The target was the bacterial biotin carboxyl carrier protein of acetyl-CoA carboxylase.

Target sequence: MTRTHQIISPLPGIFYRRPAPDVAEFVAEGSEVHCGEVIGLIEVMKQFSEVTADVDGILKSFHIENEDFIEPGQVIASIETPK

Starting antibody Fv, numbered sequentially along each chain: VH: EVQLVESGGGLVQPGGSLRLSCAASGFKFIFVFMNWVRQAPGKGLEWVGEINPRLLGGTTHYAESVKGRFTISRDDSKNSLYLQMNSLKTEDTAVYYCARRGQHSIGSVDPDDLQGPWGQGTTVTVSS VL: DIVMTQTPLSLSVTPGQPASISCKSSQSLLSYYGYILLNWVLQKPGQSPQRLIYEVGGRVSGVPDRFSGSGSGTDFTLKISRVEAEDVGVYYCMQDQGFWTFGQGTKLEIK

Folding the sequences together gives this model.
Amino acid sequence: MTRTHQIISPLPGIFYRRPAPDVAEFVAEGSEVHCGEVIGLIEVMKQFSEVTADVDGILKSFHIENEDFIEPGQVIASIETPK
Amino acid sequence: EVQLVESGGGLVQPGGSLRLSCAASGFKFIFVFMNWVRQAPGKGLEWVGEINPRLLGGTTHYAESVKGRFTISRDDSKNSLYLQMNSLKTEDTAVYYCARRGQHSIGSVDPDDLQGPWGQGTTVTVSS
Amino acid sequence: DIVMTQTPLSLSVTPGQPASISCKSSQSLLSYYGYILLNWVLQKPGQSPQRLIYEVGGRVSGVPDRFSGSGSGTDFTLKISRVEAEDVGVYYCMQDQGFWTFGQGTKLEIK
Repeated sequence: MTRTHQIISPLPGIFYRRPAPDVAEFVAEGSEVHCGEVIGLIEVMKQFSEVTADVDGILKSFHIENEDFIEPGQVIASIETPK
Repeated sequence: EVQLVESGGGLVQPGGSLRLSCAASGFKFIFVFMNWVRQAPGKGLEWVGEINPRLLGGTTHYAESVKGRFTISRDDSKNSLYLQMNSLKTEDTAVYYCARRGQHSIGSVDPDDLQGPWGQGTTVTVSS
Repeated sequence: DIVMTQTPLSLSVTPGQPASISCKSSQSLLSYYGYILLNWVLQKPGQSPQRLIYEVGGRVSGVPDRFSGSGSGTDFTLKISRVEAEDVGVYYCMQDQGFWTFGQGTKLEIK
């Protein structure tokens, strides 16, 4: 049995799923993630901040597209966690 | 700790070329905007140019006084920043500093991790 | 370009007395997110520049609390409540709203 955990943005800015335009995403949907693993970046005023998973689990889906604007409190991703 | 170490300065004749290097450590260089700043003898600080992170295309911007003559590049695998200076003029004589962009409080909980020092500088003298 | 104008360009201060440096920008430094990227940098004699104040009034770690920054919009001030011998050097304001620009510098000396 699993639970859904949501990663919530603490920041406004532009969301990036990959570390560079021609590089694979940090984490693909359906992949295992570990607590502390980088899943994306948020850029605000020329400053990048890492978005990390705060639980172990399976990253099921992103709720924001690469390079889209994000606001504080917006859901970034859903992670399925074991019970 | 954050460190920036410039090298490659020296004496060069007008019209000559020189390549400066900046070795960076203690931070995630690949995600940081990097800058060159210079200081002519007895003068103030002058911005030379900026290079963006690779994620933003690695684009460069230059002060008008050096545009077309200077080229900034970075090698993220070596945590290194470079300044290629061509067609040097006597007015390019200065100490050249590399500097990382300073951080702002949005997205940061510890300014010390993000407010690293400038480098020590490397001296370029353009003279006959 | 955003022009940064400092006054005075030179300051001679008796130890223990206050000092104040003004910095004016040619346009507002208020960002879309409501932050002001106005910094102060100190260059001590024979040294490279060092960061002193970020975001108008934030002190970089290790900077004594006798240093304070204030201001808004286009008008900014650095104050030293009690000048000490170690404070000598050239103070620059700089902005990071656009490409970096610096004030002319204010040389602080002890008389």

All structures and mutation effects were predicted by computer, not measured.

Trial 1 combined VH I106V with VL Y33D and gave a large predicted loss. VH Ile106 in CDR-H3 and VL Tyr33 in CDR-L1 had both covered the target's hydrophobic Pro12, Val44 and Met45. The shorter valine reached only Val44 and the aspartate only Met45. Uncovering this patch and placing a charge beside it probably cost favorable burial.

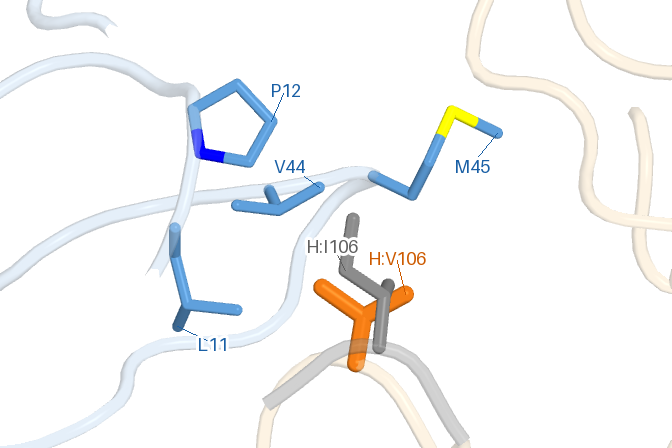
VH I106V is shown near target Pro12, Val44 and Met45, with the old side chain gray, the new one orange and target residues blue. Dashes in these pictures mark polar contacts in a single prediction; the discussion ignores those that don't recur across predictions.

In trial 2, VH L55F and G107H sent computed binding sharply down. VH Leu55 in CDR-H2 had nestled among target Tyr16, Pro19, Ala20 and Phe48, while the backbone of VH Gly107 in CDR-H3 had hydrogen-bonded to target Ser49. The mutant could not be placed reliably, so crowding by the new rings was only a possible explanation.

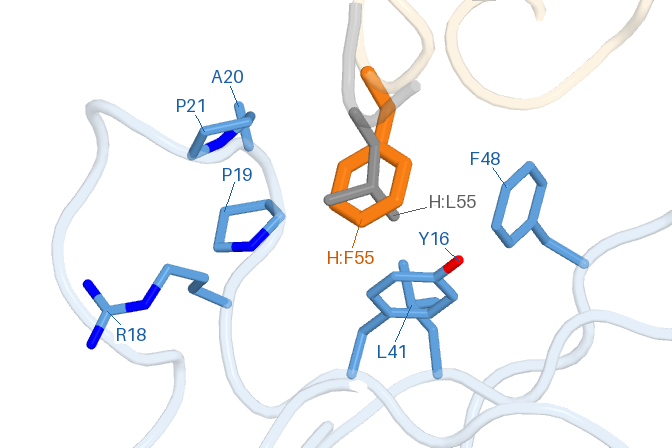
VH L55F is shown with target Tyr16, Pro19, Ala20 and Phe48.

Trial 3, with VH F33L, L55G and I106M, underperformed in silico. The leucine in CDR-H1 still met target Lys46, but glycine, lacking a side chain, left the surface around target Tyr16 and Phe48 less covered. The methionine kept target Pro12 and Val44 while losing Met45 and a backbone hydrogen bond to Gln47.

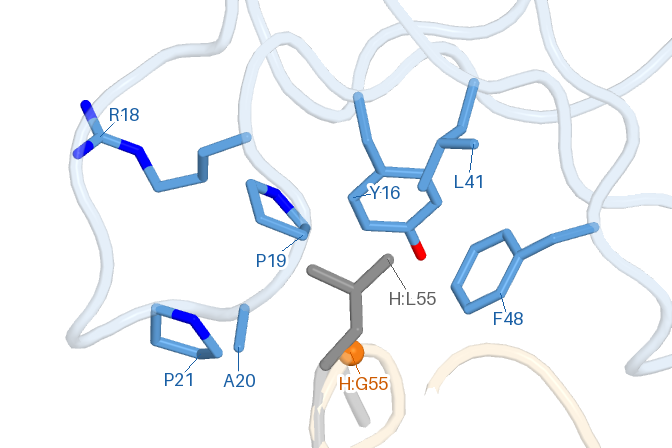
VH L55G is drawn beside target Tyr16, Pro19, Ala20 and Phe48.

VH Q103L, VL Y35H and VL F99H, in trial 4, were predicted to be severely damaging. The original residues had respectively contacted target Gln47, rested against Met45 and grazed Lys46. No dependable complex emerged to show which mutation mattered.

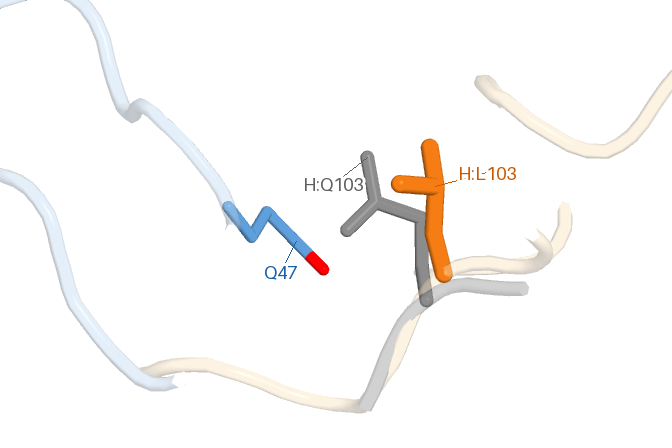
VH Q103L appears with target Gln47.

Trial 5 introduced VH R54K, VH H104N and VL F99L, and computed binding stayed about level. The lysine in CDR-H2 gave up arginine's salt bridge to target Asp22, and the leucine in CDR-L3 shed a marginal contact with target Lys46. In CDR-H3, asparagine covered less than histidine but hydrogen-bonded to target Gln47 and the Met45 backbone, which may have sufficed. The parent sequence was retained.

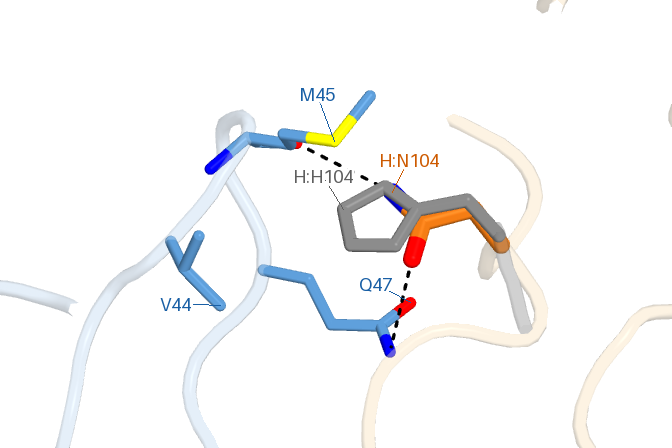
VH H104N is shown with target Val44, Met45 and Gln47.

A large predicted loss followed VH L55M and R101Y in trial 6. VH Leu55 had occupied the patch around target Phe48, and VH Arg101 in CDR-H3 had lain against target Lys46 while hydrogen-bonding to the Met45 backbone. The mutant's placement was too uncertain to explain the loss.

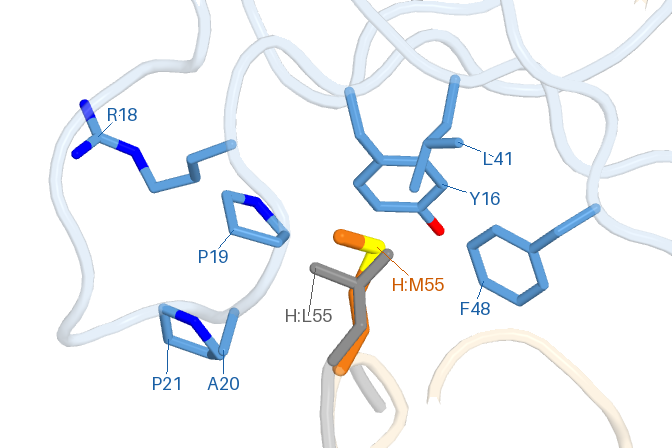
VH L55M appears among target Tyr16, Pro19, Leu41 and Phe48.

Trial 7 made VH R101D, Q103S and G107A, a set predicted to be tolerated, without displacing the parent sequence. The aspartate formed a salt bridge with target Lys46, but VH Glu50 lost its own to that lysine. The serine let go of target Gln47, and the alanine traded a hydrogen bond to target Ser49 for contact with Leu11. These exchanges seemed to cancel.

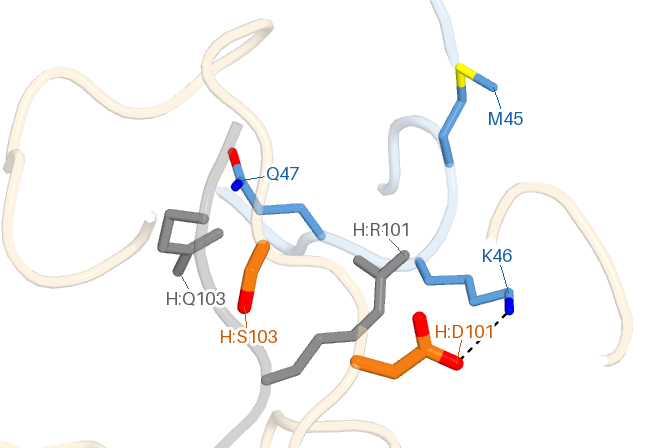
VH R101D and Q103S are drawn with target Met45, Lys46 and Gln47.

With VH F31V, VH R101K and VL Y33N in trial 8, computed binding went down. The valine in CDR-H1 kept phenylalanine's partners and added target Phe26, but the lysine and asparagine only skimmed the target, giving up their predecessors' hold around Met45. The antibody shifted, breaking the salt bridges from VH Lys28 to target Glu50 and from VH Glu50 to target Lys46.

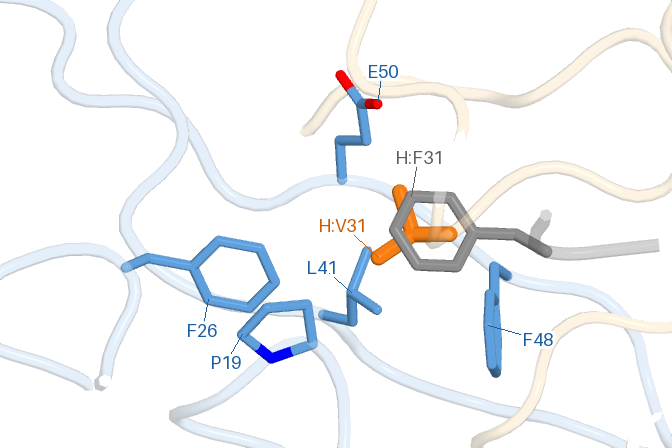
VH F31V is shown near target Pro19, Phe26, Leu41 and Phe48.

Trial 9 paired VH R54K with L55M and underperformed in silico. Both positions lost target Ala20, and the salt bridge to target Asp22 disappeared, although methionine gained target Leu41. Since R54K had been tolerated in trial 5, the flexible methionine was the likelier cause, but neither mutation was tested alone.

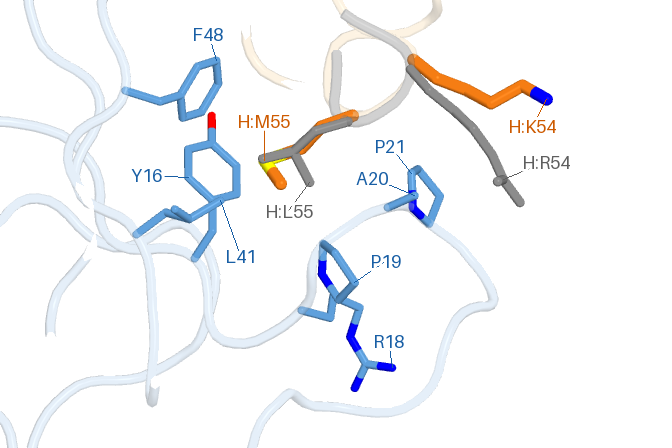
VH L55M and R54K appear beside target Tyr16, Pro19, Ala20, Pro21 and Leu41.

In trial 10, VH P53L and L114F produced a steep predicted loss. VH Pro53 had leaned on target Phe48, whereas VH Leu114 in CDR-H3 had made no lasting target contact. Removing the rigid proline may have loosened CDR-H2, though the modelled complex was too uncertain to tell.

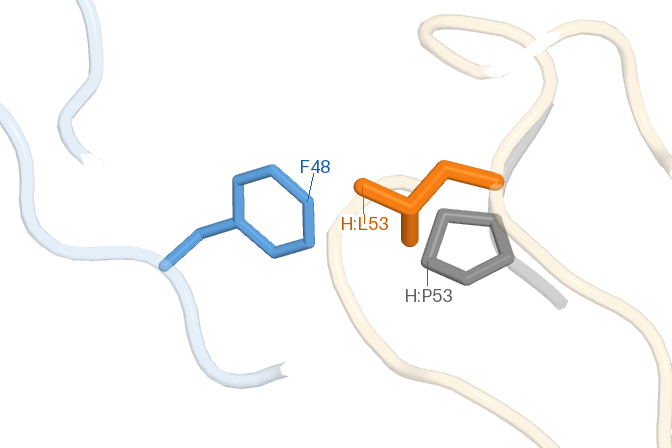
VH P53L is drawn with target Phe48.

Trial 11 brought VH F33Y and L55V, which were predicted to be advantageous and entered the parent sequence. The tyrosine kept the ring against target Lys46 and added a hydrogen bond to target Glu43, which phenylalanine could not make. The valine met target Tyr16, Pro19, Leu41 and Phe48. Methionine had reached the same residues in trial 9, so any benefit from valine may have come from its compact, less flexible shape.

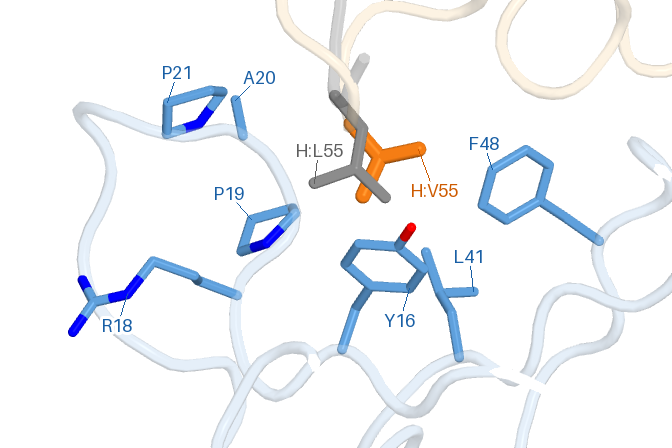
VH L55V is shown among target Tyr16, Pro19, Leu41 and Phe48.

VH R54M and H104Q, in trial 12, left computed binding essentially unchanged and were not kept. The methionine only brushed target Ala20, where arginine had rested. The glutamine lost histidine's hydrogen bonds to the target backbone at Val44 and Met45, but still touched Met45. As in trial 5, the backbone of VH position 104 stayed bonded to target Gln47, perhaps explaining the tolerance.

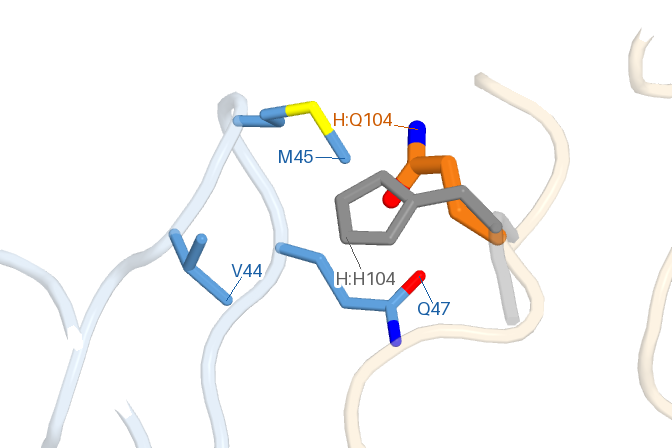
VH H104Q appears with target Val44, Met45 and Gln47.

Trial 13, carrying VH F31W, R54K and R101Y, outperformed the parent sequence in silico and replaced it. VH Phe31 had contacted target Leu41 and Glu50. The larger tryptophan also reached target Pro19 and Phe26, and its ring NH offered a hydrogen bond to that glutamate. The lysine made only faint contact, and the tyrosine stayed against target Lys46 without arginine's bond to Met45. The contacts thus pointed toward tryptophan without isolating its effect. R101Y, part of the loss in trial 6, was evidently acceptable in this setting.

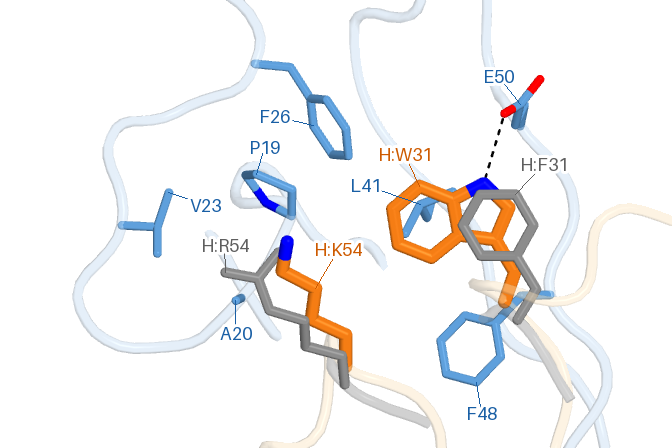
VH F31W and R54K are drawn near target Pro19, Ala20, Phe26, Leu41 and Glu50.

In trial 14, VL Y33F and Y35R drove computed binding far down. Both tyrosines had lain against target Met45, with VL Tyr33 also covering target Pro12 and Val44. A charged arginine may have suited this nonpolar surface poorly, or the lost hydroxyl at VL position 33 may have mattered. No reliable binding geometry was available to decide.

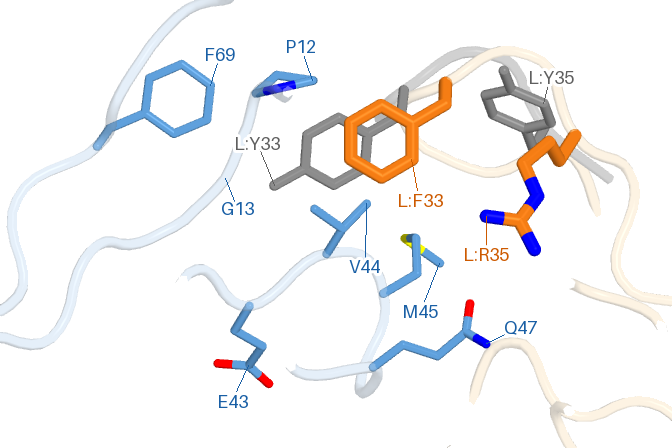
VL Y33F and Y35R are shown with target Pro12, Val44 and Met45.

Trial 15 joined VH Q103H to VL Y35I for a predicted gain, and both were carried forward. Histidine preserved glutamine's contact and hydrogen bond with target Gln47, and isoleucine kept a nonpolar surface against target Met45. Nearby, VL Ser31 gained contact with that methionine as VH Ile106 lost it, and the VL Gly98 backbone hydrogen-bonded to target Lys46. The mutated residues' own contacts did not explain the gain, which may have reflected a closer fit of VL.

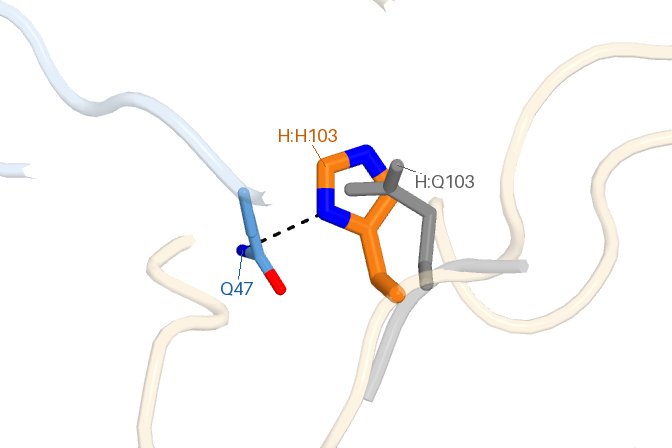
VH Q103H appears beside target Gln47.

The best design came from trial 15 and far outperformed the start in silico, with a confidently predicted interface. It carried VH F31W, F33Y, R54K, L55V, R101Y and Q103H, together with VL Y35I.

Final sequence: VH: EVQLVESGGGLVQPGGSLRLSCAASGFKFIWVYMNWVRQAPGKGLEWVGEINPKVLGGTTHYAESVKGRFTISRDDSKNSLYLQMNSLKTEDTAVYYCARYGHHSIGSVDPDDLQGPWGQGTTVTVSS VL: DIVMTQTPLSLSVTPGQPASISCKSSQSLLSYYGIILLNWVLQKPGQSPQRLIYEVGGRVSGVPDRFSGSGSGTDFTLKISRVEAEDVGVYYCMQDQGFWTFGQGTKLEIK

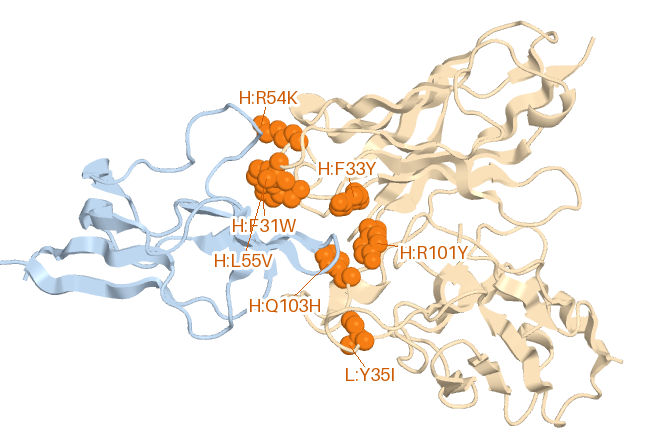
The whole final complex is shown with the target pale blue, the binder pale orange and the side chains that differ from the start as orange spheres.

Overall, the predictions favored covering two hydrophobic regions of the target. Around Tyr16, Pro19, Phe26, Leu41 and Phe48, they favored a large, hydrogen-bonding aromatic at VH position 31 and a compact branched residue at VH 55, alongside VH Pro53 and Leu56. Around target Pro12, Val44 and Met45, they favored VH Ile106, VL Tyr33 and a nonpolar side chain at VL 35.

On the polar surface, the preferred design met target Lys46 with tyrosines at VH 33 and 101 and a salt bridge from VH Glu50, paired VH Lys28 with target Glu50, and hydrogen-bonded to target Gln47 through VH His103 and the CDR-H3 backbone. VH positions 54 and 104 allowed some variety. Because mutations always came in groups, the cautions were tentative: the predictions disfavored glycine, phenylalanine or methionine at VH 55, replacing VH Pro53 or Ile106, and putting small polar or charged residues where VL covered target Met45.